# Shaping a minibinder against Pseudomonas SecB

The target is the preprotein translocase subunit SecB from Pseudomonas.

Target sequence: MKINIIDSRVTELYFSPSKIDGSTEEMNESLKGSATFKARVEFSEKNFFVVFALTLHLDEEVVIKLGYKSRFETDNEIDEEFKSSNFPYVNAPAIAYPFLRAFVANITLSSGYAPVMLPSVNFVAMKDKVMAESGR

Starting binder: VTEREFAREQIDAALEALSTKDAIEFLRDLIEVYRQARGSPKLRPVAEDFIEEAEQRLAALEAQQ

A model of the two together, with the target as the first chain:
Amino acid sequence: MKINIIDSRVTELYFSPSKIDGSTEEMNESLKGSATFKARVEFSEKNFFVVFALTLHLDEEVVIKLGYKSRFETDNEIDEEFKSSNFPYVNAPAIAYPFLRAFVANITLSSGYAPVMLPSVNFVAMKDKVMAESGR
Amino acid sequence: VTEREFAREQIDAALEALSTKDAIEFLRDLIEVYRQARGSPKLRPVAEDFIEEAEQRLAALEAQQ
Repeated sequence: MKINIIDSRVTELYFSPSKIDGSTEEMNESLKGSATFKARVEFSEKNFFVVFALTLHLDEEVVIKLGYKSRFETDNEIDEEFKSSNFPYVNAPAIAYPFLRAFVANITLSSGYAPVMLPSVNFVAMKDKVMAESGR
Repeated sequence: VTEREFAREQIDAALEALSTKDAIEFLRDLIEVYRQARGSPKLRPVAEDFIEEAEQRLAALEAQQ
């Protein structure tokens, strides 16, 4: 099976005052300041999507809430063997993540803040969490 | 952290928990996808750093077999 990364798209962007829907801040040891980070996978015929959800607090006044969806295309129909493999939950998130990191650095800098450089993420260690978020 | 250092750290973090066999497979998969991604101007700079770091590690692991 050949797998190509085709594109990445912002699906949600809220960049505004720190209070969103009354939610409390969360700390992630891999990220500076208050942040949450989740990844999940969606499947559709010959496509699968790595979906990142990031909430990042830049300072006391500003938060980013970001949905970021990367599309992978396969040359054959996606079957249950593939959906049960490591690739969609480990390899694909690892391949897609650098593009999210680049976007975050660009949008923070271009918006007049110090650029935020997301840290590396061990997707092998996150596999079970990514699978659970994907309904698997 | 430079873009090359990030690529190095990202790959090494994934490899720490993998057997030699699984690490080789991971690296081959990553290289194959990123070689295709090089065809896109938007994806190329990231892809090139990752290919270089992954190829170095793959060569080292294959020499151990």

Every structure here is predicted, and every binding outcome is inferred from those predictions, not measured.

## Helix 2 and the target's helical face

What would you expect from applying D29R/Y34R to the starting binder?

Result: Expect much weaker binding, with no reliable pose predicted. In helix 2, Asp29 touches target Phe87 and hydrogen-bonds to Asn91, while Tyr34 lies against target Ile95 and Phe99 and bonds to the Ile95 backbone. Arginine may suit such nonpolar surroundings poorly, though either swap could be responsible. The starting design remains the parent, meaning the best so far.

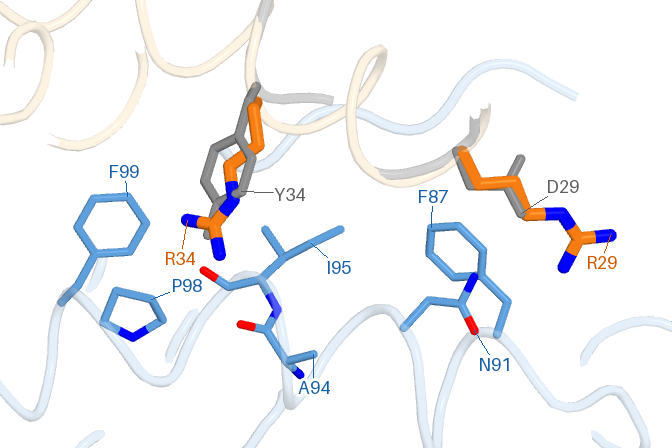
D29R/Y34R laid onto the parent's pose near target Phe87, Asn91, Ile95 and Phe99, with old side chains gray, new ones orange and target residues blue. These views use one predicted model apiece and draw its polar contacts as dashes; the description keeps to bonds found in a majority of the models.

## Helix 1 and the edges of the interface

How does A14Q change binding?

Result: It greatly boosts predicted binding. Ala14, in helix 1, only grazes target Asn122 and Val124. Glutamine reaches target Ala94 and hydrogen-bonds to the backbone of Val121 and Phe123, probably because its long side chain delivers an amide to groups alanine cannot reach. This mutant becomes the parent.

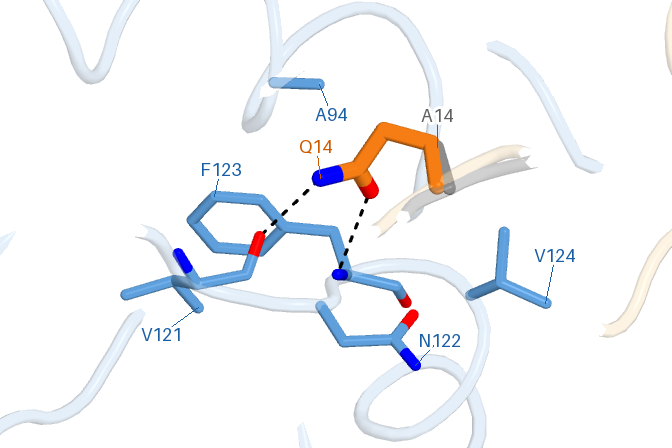
A14Q beside target Ala94, Val121 and Phe123.

Is Q10N likely to be harmful?

Result: Yes, likely harmful. Gln10, in helix 1, rests on target Ser120 and bonds to the Val121 backbone. The shorter asparagine keeps both contacts and adds a backbone hydrogen bond with Ser120, so the contacts do not explain the decline. The parent keeps Gln10.

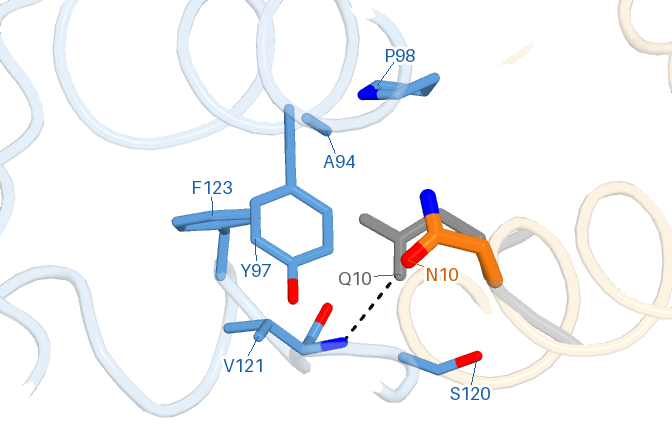
Q10N near target Ser120 and Val121.

What would you expect from F6I?

Result: Expect weaker binding. Early in helix 1, Phe6 covers target Tyr97, Pro98, Arg101 and Ser120, whereas isoleucine meets only Arg101 and Met117. Binder Glu3 also loses its salt bridge to Arg101. New contacts from binder Gln10 and Lys42 apparently do not make up for this rearrangement, and the swap is dropped.

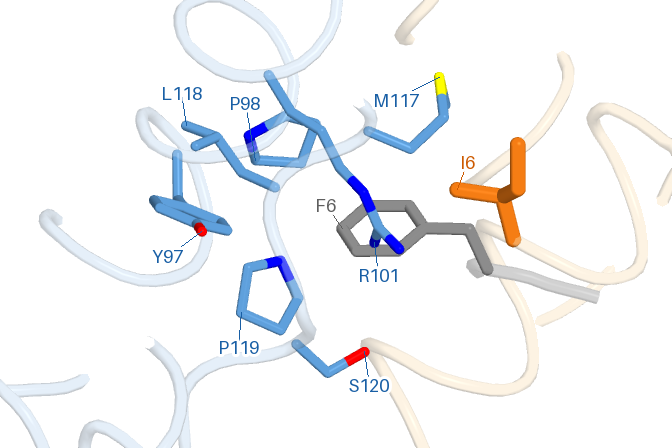
F6I among target Tyr97, Pro98, Arg101 and Met117.

What does E9R/D29R do to binding?

Result: It leaves predicted binding about as is. Position 9, in helix 1, only brushes target Ser120 with either charge. Arg29 still touches target Phe87 but loses the hydrogen bond to Asn91. That tolerance suggests Y34R was the main trouble in the first mutant. The parent is unchanged.

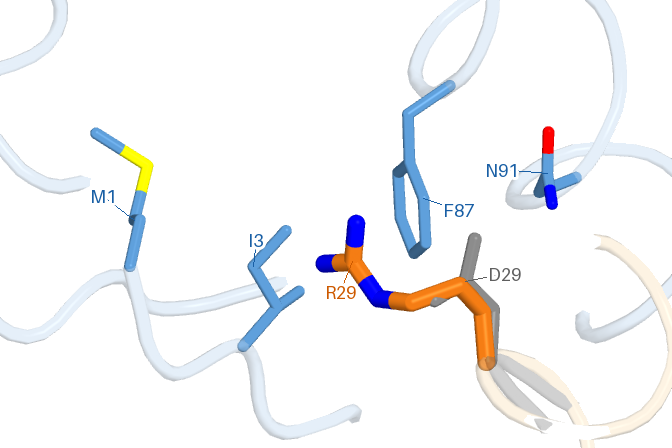
D29R near target Phe87 and Asn91.

## Position 10 and its surroundings

Would Q10W/V46I be harmful?

Result: Yes, likely very harmful. Trp10 bonds to the backbone of target Ala94 and spreads over Ala94, Tyr97, Pro98, Ser120, Val121 and Phe123, giving up glutamine's bond to Val121. In helix 3, Ile46 touches target Pro98 and Phe99 just as valine does. Extra contact is no guarantee of a good fit, and the bulky indole may crowd the site. Neither swap is kept.

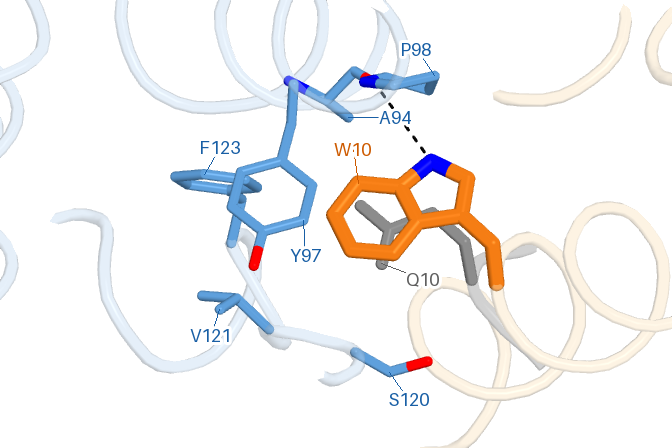
Q10W among target Ala94, Tyr97, Pro98 and Phe123.

What would you expect from Q10I/L43I?

Result: Expect far weaker binding, as the model finds no dependable pose. Isoleucine cannot make Gln10's side-chain hydrogen bond to target Val121. In helix 3, it also reshapes position 43, where leucine sits against target Ile5 and Phe99. Branching next to the backbone may fit either helical site badly, but the two effects cannot be separated. The parent stands.

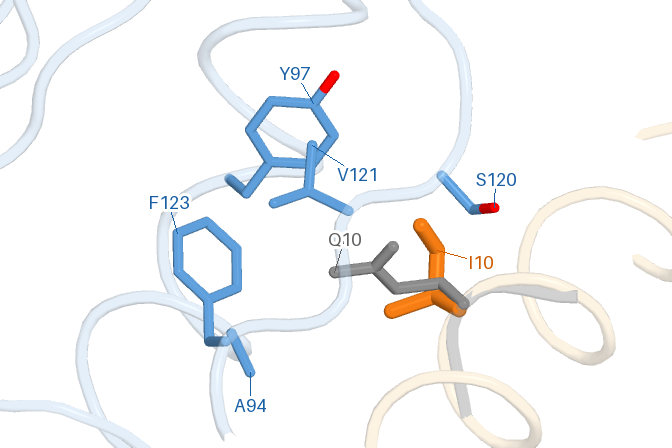
Q10I laid onto the parent's pose near target Ser120 and Val121.

How does Q14E/L18G affect binding?

Result: It sharply erodes predicted binding. Glu14 keeps the bond to the backbone of target Phe123 but loses the one to Val121, plausibly because a carboxylate cannot donate a hydrogen bond as an amide can. In the loop after helix 1, glycine removes Leu18's contact with target Val124. Both losses may matter, and both swaps are discarded.

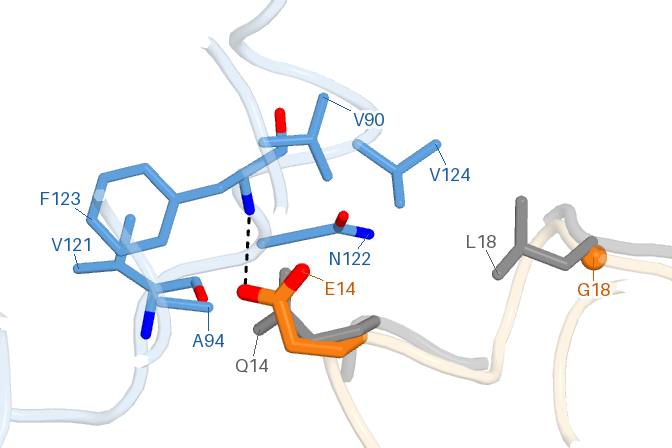
Q14E/L18G near target Val121, Phe123 and Val124.

Is Q10F/A17S likely to hurt?

Result: No, likely beneficial. Phe10 trades the hydrogen bond to target Val121 for contact with Ala94, Tyr97, Pro98 and Phe123, while still touching Ser120. Loop position 17 only skims target Val124 before and after. A ring smaller than tryptophan's may fill this largely nonpolar pocket comfortably, although the serine's share is untested. This mutant becomes the parent.

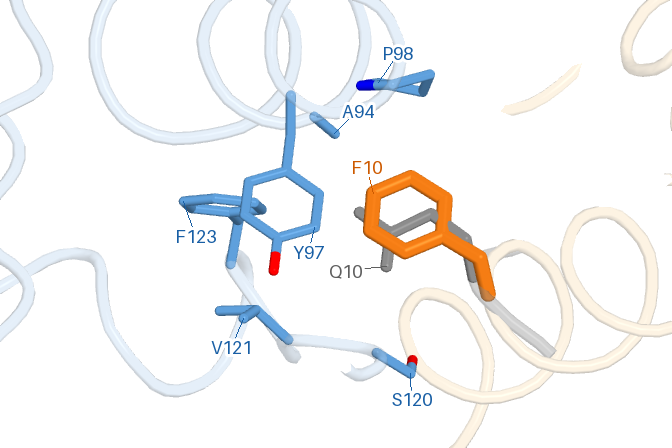
Q10F among target Ala94, Tyr97, Pro98, Ser120 and Phe123.

What would you expect from F10L/F26A?

Result: Expect much weaker binding, with no trustworthy pose predicted. Leucine replaces the ring in the pocket by target Tyr97 and Phe123, while alanine removes the helix 2 ring that lies on target Asn91 and Ala94. Losing nonpolar bulk at these neighboring sites may leave the interface poorly filled. The parent keeps both phenylalanines.

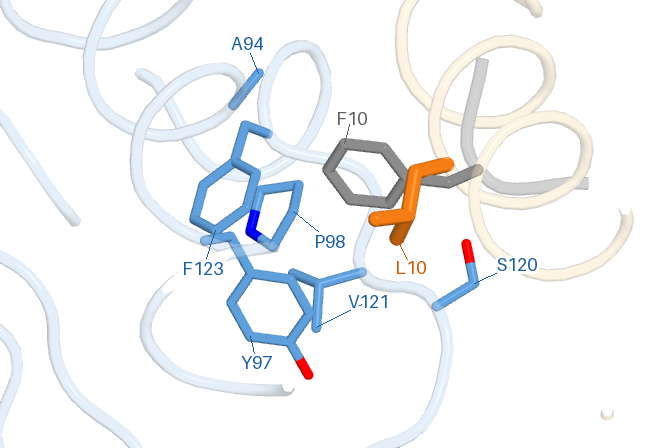
F10L laid onto the parent's pose near target Ala94, Tyr97 and Phe123.

How does F10Q/Q14A change binding?

Result: It erodes predicted binding. Restoring these starting residues returns position 10 to target Ser120 and Val121, and removes position 14's hydrogen bonds to Val121 and Phe123. Binder Ser17 gains a bond to target Asn122, apparently too little to compensate. This supports the value of Phe10 and Gln14 as a pair, and both stay.

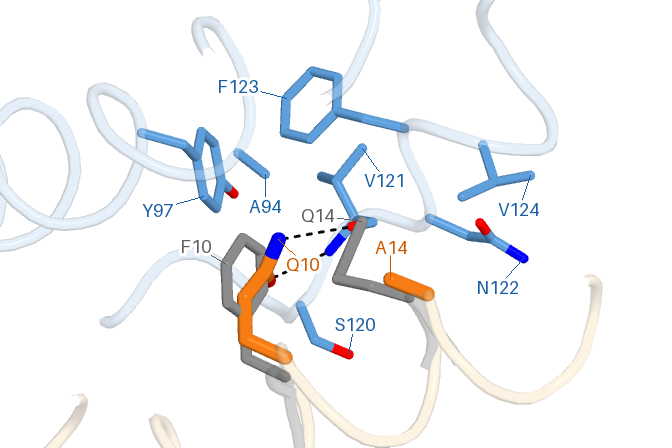
F10Q/Q14A near target Ser120, Val121 and Phe123.

## Around target Arg101, Pro98 and Asn122

Would F6E/F50L be harmful?

Result: No, likely neutral. Phe6 now touches target Arg101, Pro119 and Ser120. Glu6 instead meets Met117 and makes a backbone hydrogen bond with Arg101, while binder Glu3 loses its salt bridge. In helix 3, Leu50 preserves phenylalanine's contact with target Pro98. With Phe10 in the pocket, a ring at position 6 may matter less than before. The parent is retained.

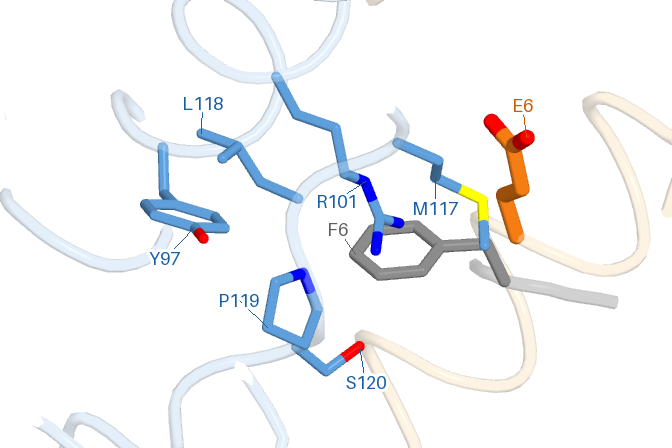
F6E near target Arg101 and Met117.

What would you expect from A13V/L43M?

Result: Expect stronger binding. In helix 1, Val13 keeps alanine's backbone hydrogen bond with target Asn122 and adds packing against that residue. Met43 touches target Ile5 and Phe99, as leucine does. Valine's extra bulk or methionine's flexibility could improve the fit, but neither is tested alone. Both swaps pass into the new parent.

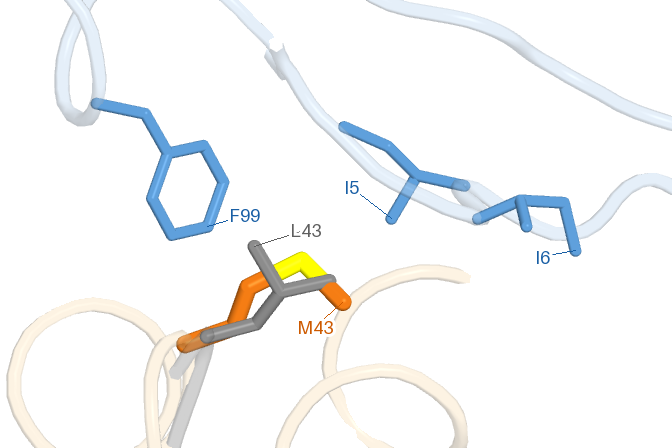
L43M beside target Ile5 and Phe99.

What does F6Y/V46I do to binding?

Result: It leaves predicted binding roughly where it is. Tyr6 keeps phenylalanine's contacts with target Arg101 and Ser120, and its hydroxyl finds no new partner. Ile46 stays on target Pro98 and Phe99, which points to tryptophan as the likelier problem in Q10W/V46I. Neither swap is adopted.

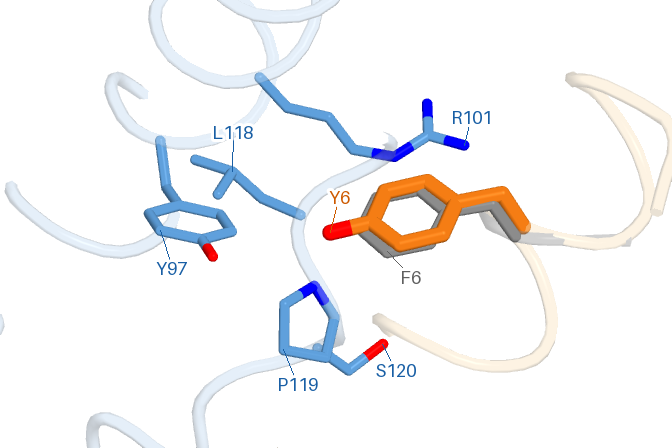
F6Y near target Arg101 and Ser120.

Is E3K/F6A likely to be harmful?

Result: No, likely neutral. At the start of helix 1, Lys3 gives up the salt bridge to target Arg101 and has no lasting contact. Ala6 makes a backbone hydrogen bond with Arg101 and touches target Met117. Binder Phe10 gains target Pro98, and Glu9 and Val13 engage Ser120, perhaps offsetting the losses. The parent stays.

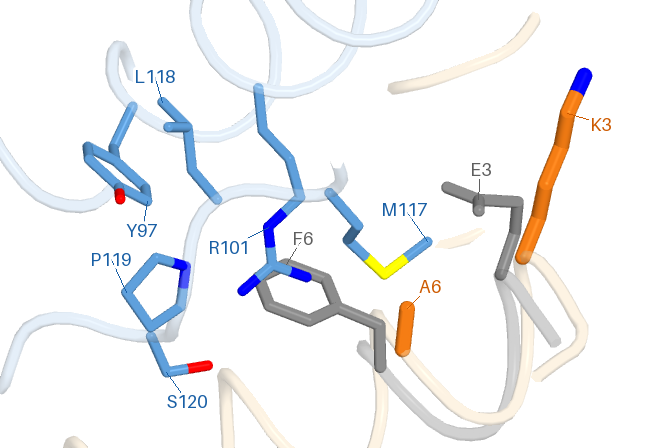
E3K/F6A near target Arg101 and Met117.

What would you expect from Y34D/V46A?

Result: Expect far weaker binding. Asp34 hardly reaches target Ile95, losing tyrosine's backbone hydrogen bond and its contact with Phe99. Binder Gln36 also loses a bond to the backbone of target Ile5. Ala46 still touches target Pro98 and Phe99, so position 34 is the stronger suspect: both mutants with a charge there fare badly. The parent keeps Tyr34 and Val46.

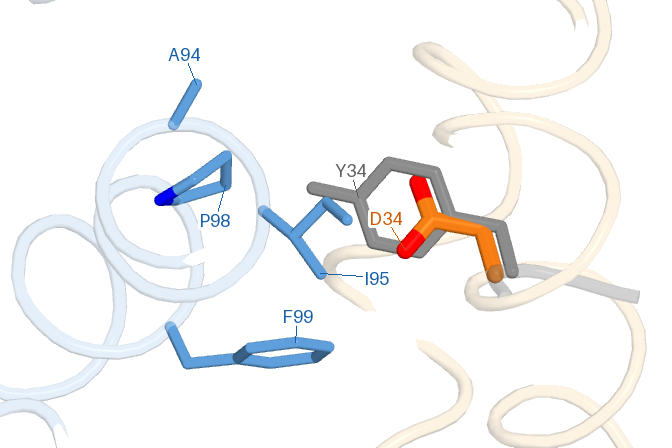
Y34D near target Ile95 and Phe99.

How does E9K/F10L change binding?

Result: It leaves predicted binding about the same. Lys9, like glutamate, only grazes target Ser120. Leu10 touches target Tyr97, Pro98 and Ser120 but loses Ala94 and Phe123, while binder Phe6 moves onto Tyr97 and Pro98. Leucine's adequacy here suggests F26A drove the drop in F10L/F26A, although the parent has changed since. This mutant is not carried forward.

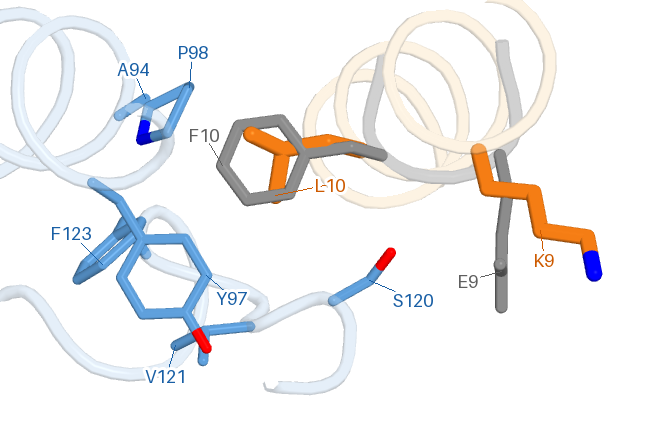
E9K/F10L near target Tyr97, Pro98 and Ser120.

Would V13W/F50R be harmful?

Result: Yes, likely very harmful, and no convincing pose is predicted. Tryptophan may be too large where Val13 sits close to target Asn122. Arginine puts a charge where Phe50 lies on the nonpolar ring of target Pro98. Either could disrupt the complex, and neither is kept.

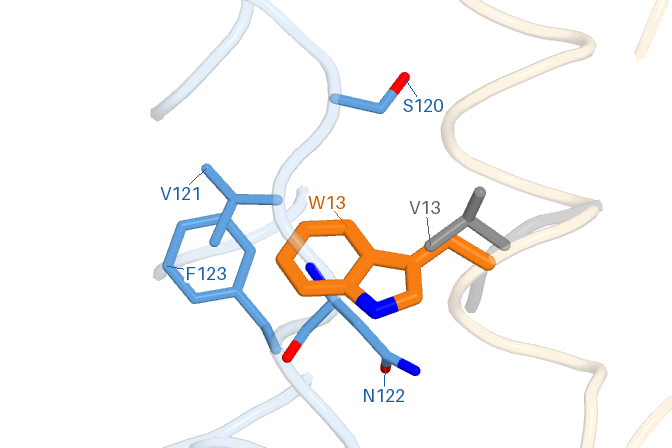
V13W laid onto the parent's pose beside target Asn122.

## The whole interface

The best design is the A13V/L43M mutant, which carries Q10F/A13V/A14Q/A17S/L43M relative to the start. It is predicted to bind far better than the starting binder, with a confidently modelled interface.

Final binder: VTEREFAREFIDVQLESLSTKDAIEFLRDLIEVYRQARGSPKMRPVAEDFIEEAEQRLAALEAQQ

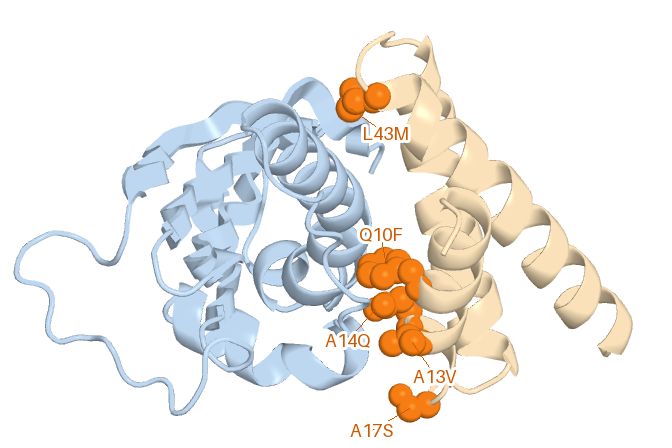
The final complex, with the target pale blue, the binder pale orange and the side chains that differ from the start as orange spheres.

Along helix 1, the predictions favor glutamine at binder position 14, where its amide bonds to the backbone of target Val121 and Phe123. This is the only gain traced to a single swap. Position 10 suits phenylalanine, or leucine in the final background, against target Tyr97 and its neighbors. Position 13 appears to suit a compact side chain such as valine beside target Asn122, and binder Leu18 covers target Val124.

Across the other helices, the predictions favor keeping aromatic Tyr34 on target Ile95 and Phe99, and Phe26 on target Asn91 and Ala94. Nonpolar side chains suit helix 3: methionine or leucine at 43, valine or isoleucine at 46, and phenylalanine or leucine at 50. Binder positions 3, 9 and 29 tolerate charge reversal in the pairs tried, and position 6 accepts varied side chains once Phe10 is present.

The predictions disfavor asparagine at position 10 and, in the earlier background, isoleucine at 6. With less certainty, since these swaps come in pairs, they also argue against charge at 14, 34 or 50, tryptophan at 10 or 13, isoleucine at 10 or 43, and stripping the side chain from 18 or 26.